Interviewer: The target is the HTH-type transcriptional activator hxlR: MNSLQLQENLKKYTRIEDCPIRNVLSRFSSKWAMLILCVLSENEATRFNTIGKAIPDISPKVLTETLKNLETDGLVRRKLYAEIPPRVEYSLTELGQSLIPILNNLISWAMDNSAYISKRKKKKSDIH

The starting nanobody, numbered sequentially along its chain, is: EVQLVESGGGLVQPGGSLRLSCAASGRTFRVFRYGWFRQAPGKGRELVASISVIFNLEYYPDSVEGRFTISRDNAKRMVYLQMNSLRAEDTAVYYCAAADGLRPYDDFDYWGQGTQVTVSS

In silico complex, binder last:
């Protein structure tokens, strides 16, 4: 990497439109995206209806849209098997798999601190 | 952490049935998946059933699908393996396992001591 290329890469993160938080993290931080990633992390390949069964409160429309966005972002792979009848399965890409340890850390933090957070919310609500 | 204690193993005739139990204790609220493995002498451990705690999705390899069923009783903190139509090749030590957090379907953190299942006439 030459000096000019390094300077251009550093400038990339000073503009709002190039912010990784706004552009990348926001796309998979939604409830549905995180739940789908969790389901796919527990199975090597999963059919659409099986994901829907695992998340019974998601509508088919929202499931379709969220899966399409995750595929576009390179976190989820959709594979069509040319058999009779056709079979479609979803799985995590290598990039999607690399995210799972990070999600694990966040979920573990939430589990360890949920009682404390819930206790403070109740205390604030009671005062109000 | 999580402690697992298996029971229910024993001697059974081919074609018979057996129900294994696994009592879980400790920080079980952090368990995302329970599984059953088996290990025959001189062979590696083989996953034979697993169940996702959050999503209630079950997994079975082809060798036992249709014959084995995993289930849970959350109130009792018990995990079960119902084994039907048993064959001689099902003879093994069976282990209960638990995963703390998101893991690949065959990657587990905690293990029981095992219970022997022997299928012979």
């Amino acid at each position: 990497m030459n000096s000019l290329q390094l300077q251009e890469n550093l400038k990339k993160y000073t503009r709002i439109e190039d912010c990784p938080i706004r552009n990348v993290l926001s796309r998979f931080s939604s409830k549905w995206a995180m739940l789908i990633l969790c389901v796919l992390s527990e199975n090597e390949a999963t059919r659409f209806n099986t994901i829907g069964k695992a998340i019974p409160d998601i509508s088919p429309k929202v499931l379709t849209e969220t899966l399409k966005n995750l595929e576009t972002d390179g976190l989820v792979r959709r594979k069509l098997y040319a058999e009779i009848p056709p079979r479609v399965e979803y799985s995590l890409t290598e990039l999607g798999q690399s995210l799972i340890p990070i999600l694990n850390n966040l979920i573990s933090w939430a589990m360890d601190n949920s009682a404390y957070i819930s206790k403070r919310k109740k205390k604030k609500s009671d005062i109000h | 952490e999580v402690q697992l204690v298996e029971s229910g193993g024993g001697l059974v005739q081919p074609g018979g049935s057996l129900r294994l139990s696994c009592a879980a204790s400790g920080r079980t609220f952090r368990v995302f998946r329970y599984g059953w493995f088996r290990q025959a002498p001189g062979k590696g451990r083989e996953l034979v059933a697993s169940i996702s705690v959050i999503f209630n999705l079950e997994y079975y390899p082809d060798s036992v699908e249709g014959r084995f069923t995993i289930s849970r009783d959350n109130a009792k903190r018990m995990v079960y393996l119902q084994m039907n139509s048993l064959r001689a090749e099902d003879t093994a030590v069976y282990y209960c396992a638990a995963a703390d957090g998101l893991r690949p379907y065959d990657d587990f953190d905690y293990w029981g001591q095992g219970t022997q299942v022997t299928v012979s006439s």

Designer: Every structure and binding outcome here is a computed prediction, not a measurement.

Interviewer: The first step is Arg30Ile. In the binder's CDR1, Arg30 forms a salt bridge with target Asp112 and a hydrogen bond with Ser108. Does binding rise?

Designer: No, predicted binding falls, so the start remains the working design. The variant has no reliable pose, probably because isoleucine can supply neither polar interaction.

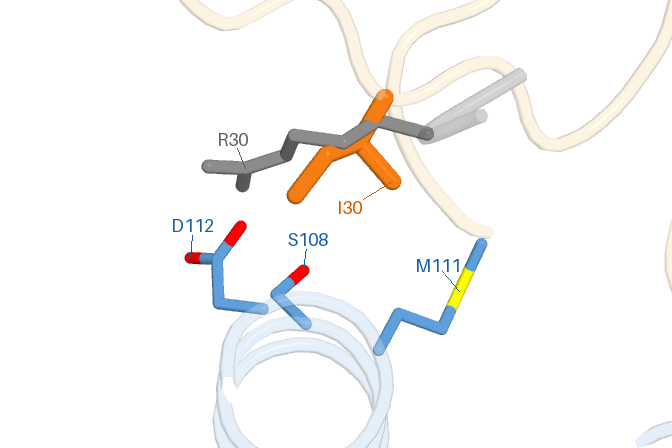
Arg30Ile near target Ser108, Met111 and Asp112, with the old side chain gray, the new one orange and target residues blue. Dashes in these pictures mark polar contacts in a single prediction; the text goes by what most predictions agree on, which may be fewer bonds.

Interviewer: Next come Gly101Val and Leu102Gly in CDR3. Gly101 grazes target Asn104; Leu102 rests against target Cys38, Ile100, Asn104 and Ile107, its backbone hydrogen-bonding to Asn104. Affinity-enhancing, affinity-reducing or neutral?

Designer: Strongly affinity-reducing in the prediction, with no dependable placement. Removing leucine likely empties a hydrophobic contact site, though valine may also strain the loop.

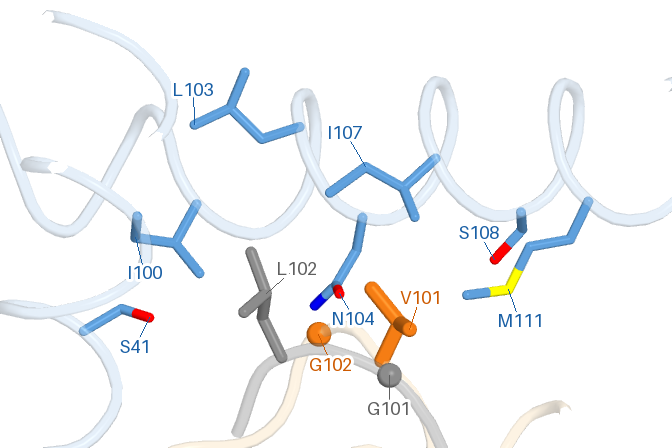
Gly101Val and Leu102Gly overlaid on the earlier pose, near target Ile100, Asn104 and Ile107.

Interviewer: Binder Arg103 only brushes target Ser41, Glu42 and Asn104. Does Arg103Lys cost anything?

Designer: No, predicted binding holds, but without a gain arginine stays. Lysine just brushes Ser41, suggesting that neither side chain contributes much.

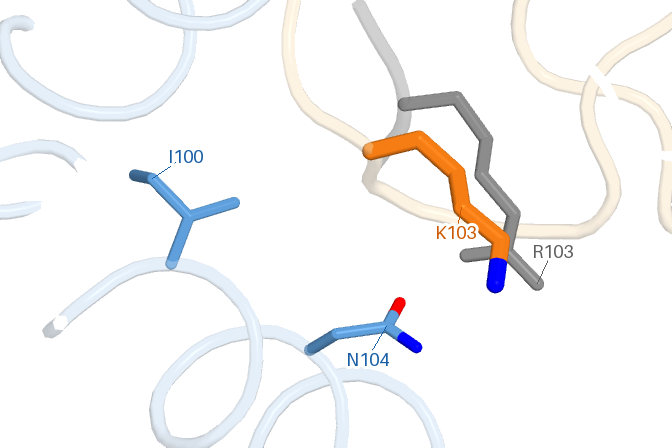
Arg103Lys near target Ile100 and Asn104.

Interviewer: In CDR2, Phe55 lies against target Cys38, Val39, Glu42 and Ala54, while CDR3's Tyr105 meets target Glu44. With Phe55Asp and Tyr105Met, would the binder hold more firmly?

Designer: No, it is predicted to hold far less firmly, and no clear pose emerges. Putting a charge on a largely nonpolar patch is probably costly, but the two edits' effects can't be separated.

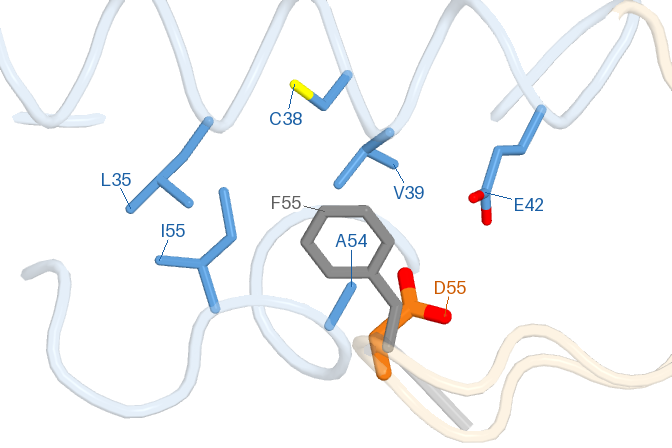
Phe55Asp overlaid on the earlier pose, near target Cys38, Val39, Glu42 and Ala54.

Interviewer: Suppose Arg103Leu replaces that lightly touching binder arginine. An upgrade?

Designer: More of a wash, as modelled, and it isn't kept. Leucine skims target Ser41, while binder Arg33 loses its packing and backbone-directed hydrogen bond at target Glu42. The charge at binder position 103 seems dispensable.

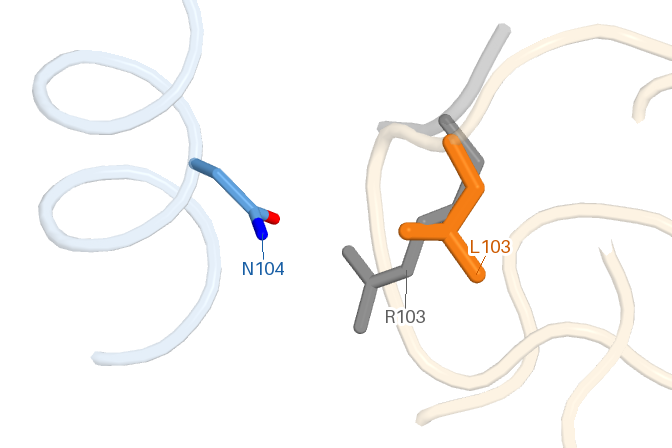
Arg103Leu near target Asn104.

Interviewer: Binder Tyr105 leans on target Glu44. Does binding rise after Tyr105Trp?

Designer: Yes, predicted binding rises, and the edit joins the working design. Tryptophan spans target Glu42, Asn43 and Glu44, and its backbone hydrogen-bonds to that of Ser41. The larger ring plausibly covers more of this helix end and loop, settling the backbone into place.

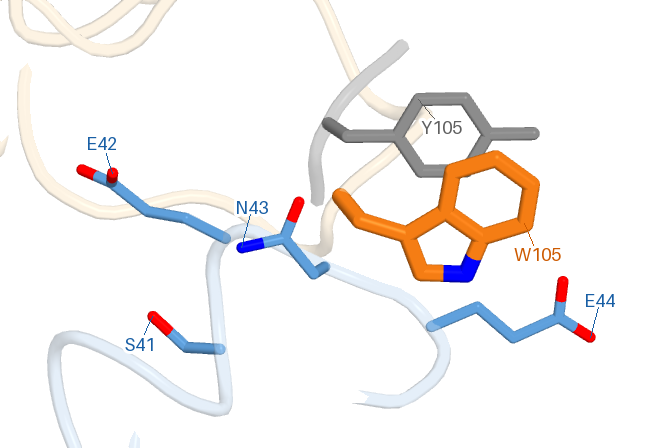
Tyr105Trp near target Ser41, Glu42, Asn43 and Glu44.

Interviewer: Binder Arg103 now grazes only target Ser41 and Asn104. How would you classify Arg103Lys in this setting?

Designer: Neutral for predicted affinity, so arginine stays. Lysine again makes only faint contact with Ser41, which fits a peripheral side chain.

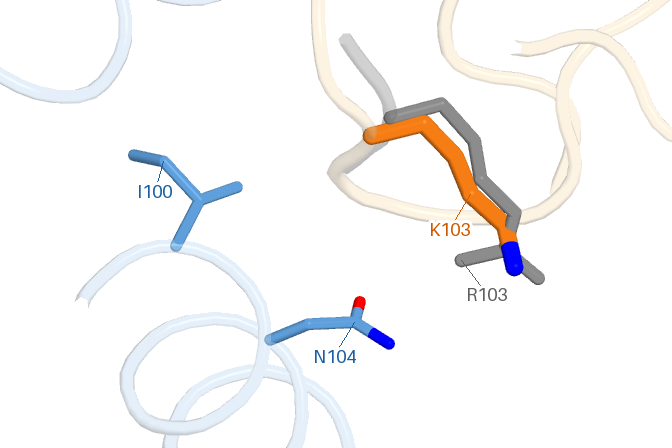
Arg103Lys beside target Ile100 and Asn104.

Interviewer: Arg30Tyr with Arg103Thr replaces both the binder's link to target Ser108 and Asp112 and that peripheral arginine. Is there a cost?

Designer: Yes, a large loss of predicted binding, with the pose left uncertain. I suspect the missing salt bridge, although threonine may contribute.

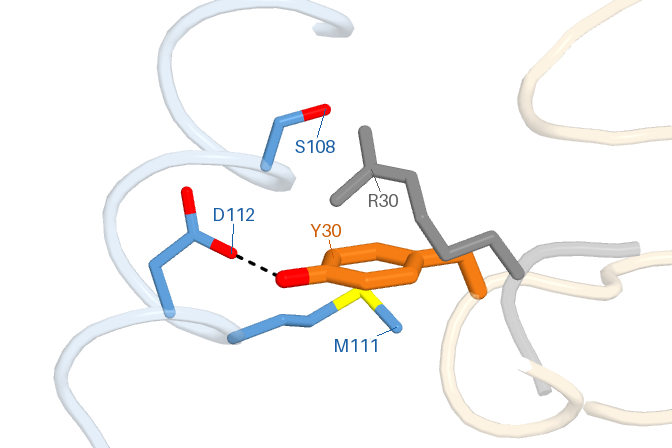
Arg30Tyr near target Ser108, Met111 and Asp112.

Interviewer: Ser52 in CDR2 hydrogen-bonds to target Glu42. Would Ser52Lys give a firmer hold?

Designer: No, a far weaker one is expected, and there is no trustworthy pose. Lysine complements glutamate in charge, but it probably can't fit where the small serine sits.

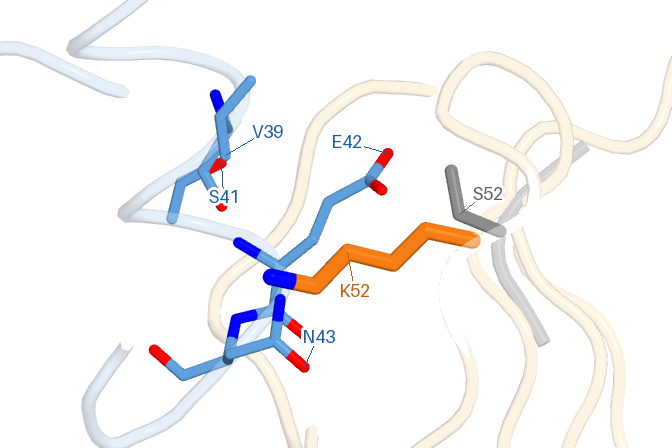
Ser52Lys overlaid on the earlier pose, near target Val39, Ser41, Glu42 and Asn43.

Interviewer: Phe32 in CDR1 sits against target Ile107 and Met111. Would Phe32Tyr be an upgrade?

Designer: No, a predicted downgrade. Tyrosine keeps both contacts and binder Ile54 reaches Met111, but binder Arg30, Ser52 and Leu57 lose their links to target Ser108, Glu42 and Thr50, respectively. Accommodating a hydroxyl at this nonpolar patch may shift the binder.

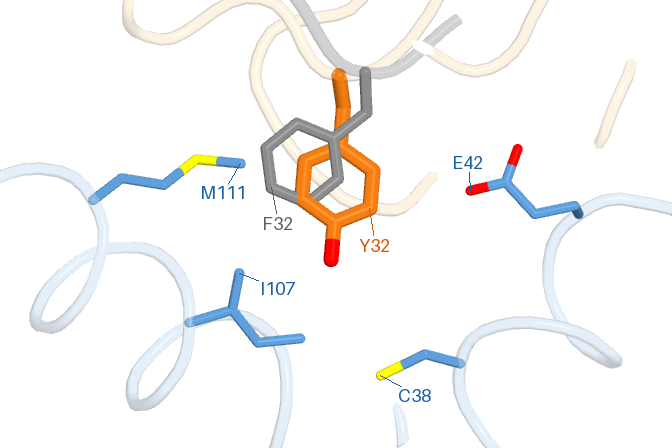
Phe32Tyr near target Cys38, Glu42, Ile107 and Met111.

Interviewer: Binder Phe29 hardly touches target Met111, and binder Asp107 has no consistent target contact. Does binding rise after Phe29Asp with Asp107Glu?

Designer: Yes, it rises in the prediction, and both edits are carried forward. Neither new residue makes more contact than before. Binder Arg30 trades its hydrogen bond to target Ser108 for packing against Met111, but the contacts don't clearly explain the gain or show which edit matters.

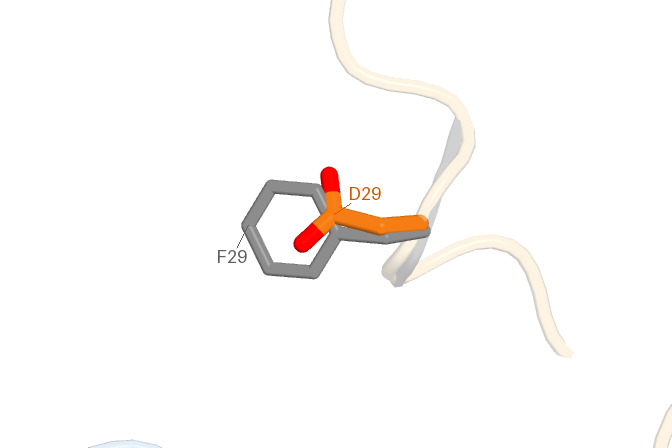
Phe29Asp, with no target residue close enough to be drawn.

Interviewer: Binder Arg30 now engages target Met111 and Asp112, and binder Gly101 still grazes target Asn104. How do you classify Arg30Gln with Gly101Met?

Designer: Strongly affinity-reducing, as computed. Glutamine only skims Met111, and the new methionine only skims Asn104. Binder Arg33 and Leu102 gain contacts, but Trp105 loses its bond to target Ser41 and its packing on Glu42. The lost Asp112 salt bridge and a disturbed CDR3 could both be responsible.

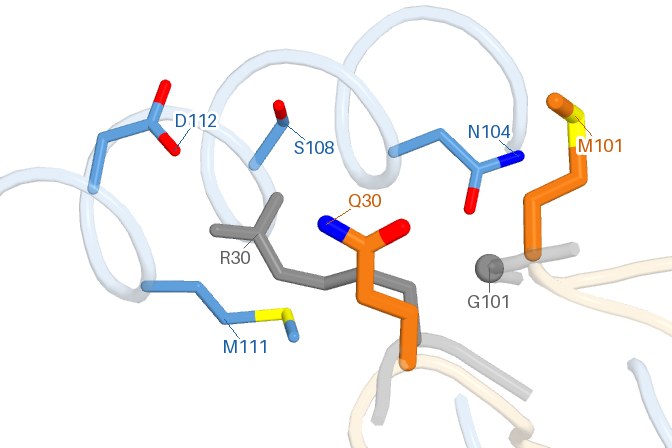
Arg30Gln and Gly101Met near target Asn104, Ser108, Met111 and Asp112.

Interviewer: Does Arg30Tyr alone cost anything at that contact with target Met111 and Asp112?

Designer: Yes, predicted binding drops. Tyrosine still lies against Met111 and hydrogen-bonds to Asp112, but a neutral hydroxyl is apparently a poor substitute for a positive charge.

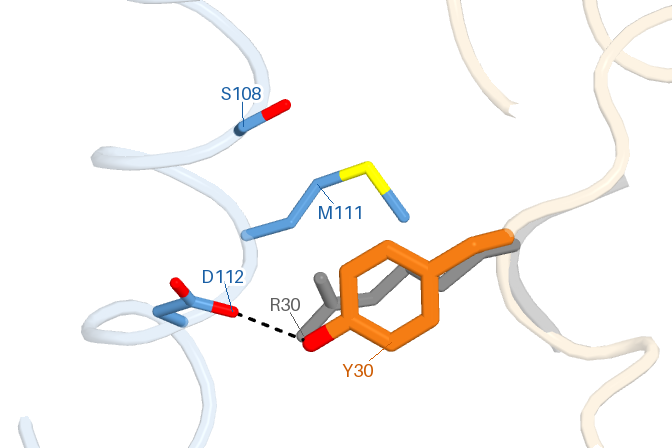
Arg30Tyr beside target Ser108, Met111 and Asp112.

Interviewer: Binder Phe55 now covers target Leu35, Cys38, Val39, Glu42 and Ala54. Would Phe55Met hold on more firmly?

Designer: No, less firmly, by the prediction. Methionine keeps only Val39 and Glu42. Binder Arg33 and Ser52 gain contacts with Glu42, while binder Leu57 loses target Thr50. This patch seems to need a broad ring as well as hydrophobicity.

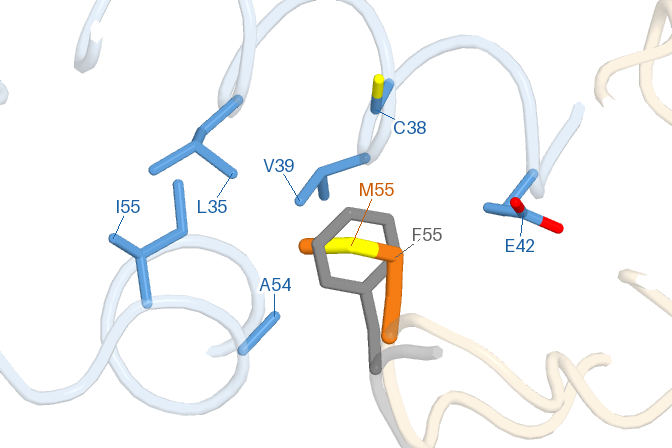
Phe55Met near target Leu35, Cys38, Val39, Glu42 and Ala54.

Interviewer: Binder Trp105 contacts target Ser41 through Glu44. Suppose Trp105Tyr restores the original residue. An upgrade?

Designer: No, a modelled downgrade. Tyrosine keeps Asn43 and Glu44 but gives up Glu42 and the backbone bond to Ser41. Binder Arg33 gains a salt bridge to Glu42, which apparently can't make up for the smaller ring.

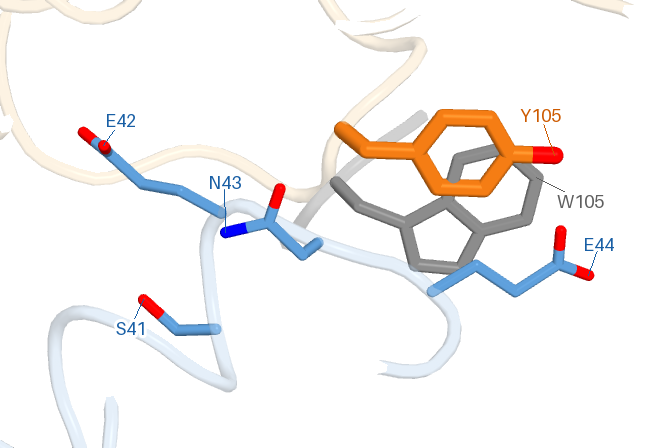
Trp105Tyr near target Ser41, Glu42, Asn43 and Glu44.

Interviewer: In the working design, CDR1's Arg33 only brushes target Glu42. Does binding rise after Arg33Lys?

Designer: No, predicted binding stays flat, and arginine remains. Lysine hydrogen-bonds to the backbone of Glu42, perhaps gaining little over a bond to water.

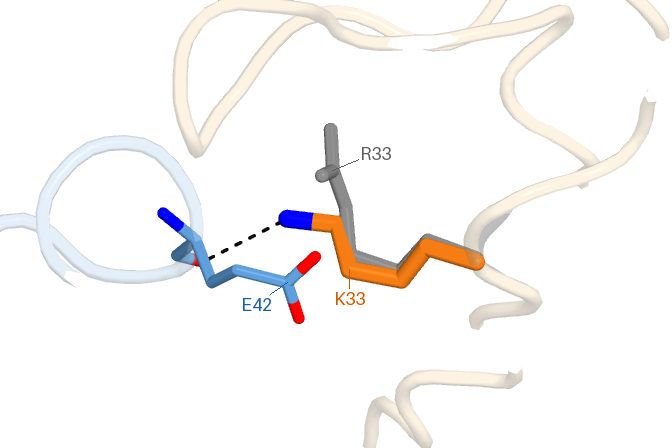
Arg33Lys near target Glu42.

Interviewer: Ser52Met replaces the binder hydroxyl that bonds to target Glu42. Enhancing, reducing or neutral?

Designer: It sharply reduces predicted affinity and leaves no credible pose. Charged lysine and nonpolar methionine fare alike, suggesting that this spot needs serine's small size, its hydrogen bond, or both.

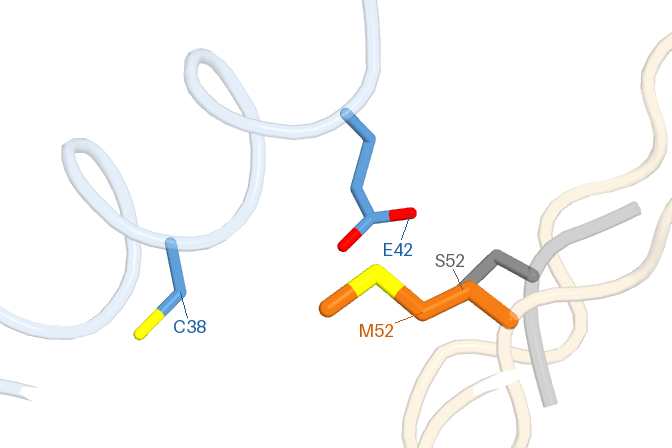
Ser52Met near target Cys38 and Glu42.

Interviewer: Pro104 in CDR3 scarcely reaches target Ser41, Gln97 and Ile100. Does Pro104Leu cost us anything?

Designer: No, it brings a large predicted gain and is kept. Leucine nestles against all three, and the backbone of binder Arg103 now hydrogen-bonds to Ser41. Leucine probably fills space between the target's helices, and removing proline may let the loop adjust.

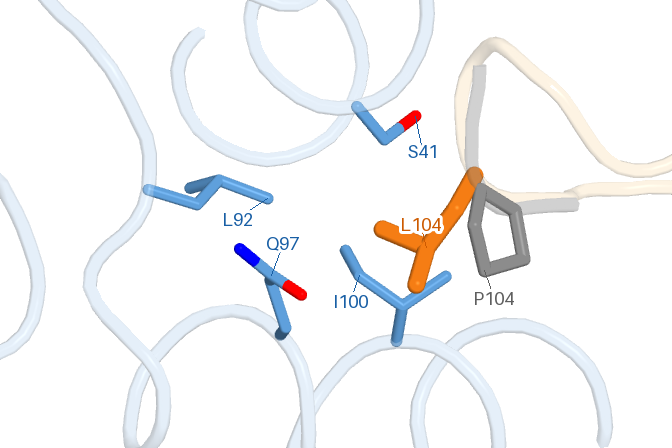
Pro104Leu near target Ser41, Leu92, Gln97 and Ile100.

Interviewer: Which design comes out best overall?

Designer: The one carrying Phe29Asp, Pro104Leu, Tyr105Trp and Asp107Glu. Its interface is confidently modelled, and it is predicted to bind far better than the start: EVQLVESGGGLVQPGGSLRLSCAASGRTDRVFRYGWFRQAPGKGRELVASISVIFNLEYYPDSVEGRFTISRDNAKRMVYLQMNSLRAEDTAVYYCAAADGLRLWDEFDYWGQGTQVTVSS

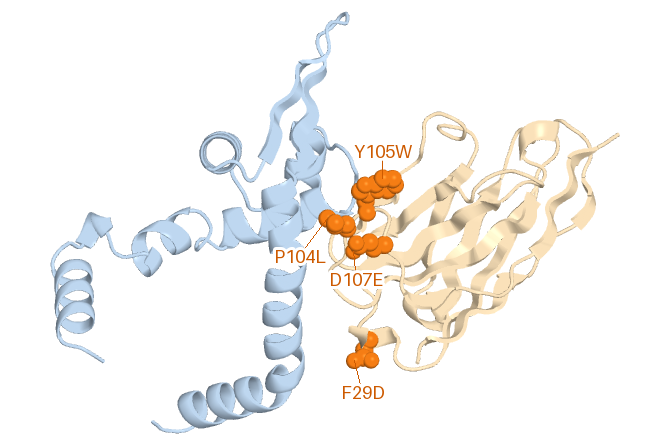
The final complex, with the target pale blue, the binder pale orange and side chains that differ from the start as orange spheres.

Interviewer: What does this target want from a binder?

Designer: The predictions favor substantial hydrophobic side chains in CDR3: Leu102 against target Cys38, Ile100, Leu103 and Ile107; Leu104 against target Ser41, Gln97 and Ile100; and Trp105 across target Glu42 to Glu44. They also favor phenylalanine at binder position 32, on target Ile107 and Met111, and at binder position 55, on the patch around target Val39.

Two polar anchors complete the picture: a positively charged Arg30 for target Asp112 and a small Ser52 for target Glu42. Binder position 103 is more forgiving, accepting lysine or leucine. In the binder, the predictions argue against uncharged residues at 30, an added hydroxyl at 32, long side chains at 52, and giving up the broad rings at 55 and 105 or, less certainly, the leucine at 102.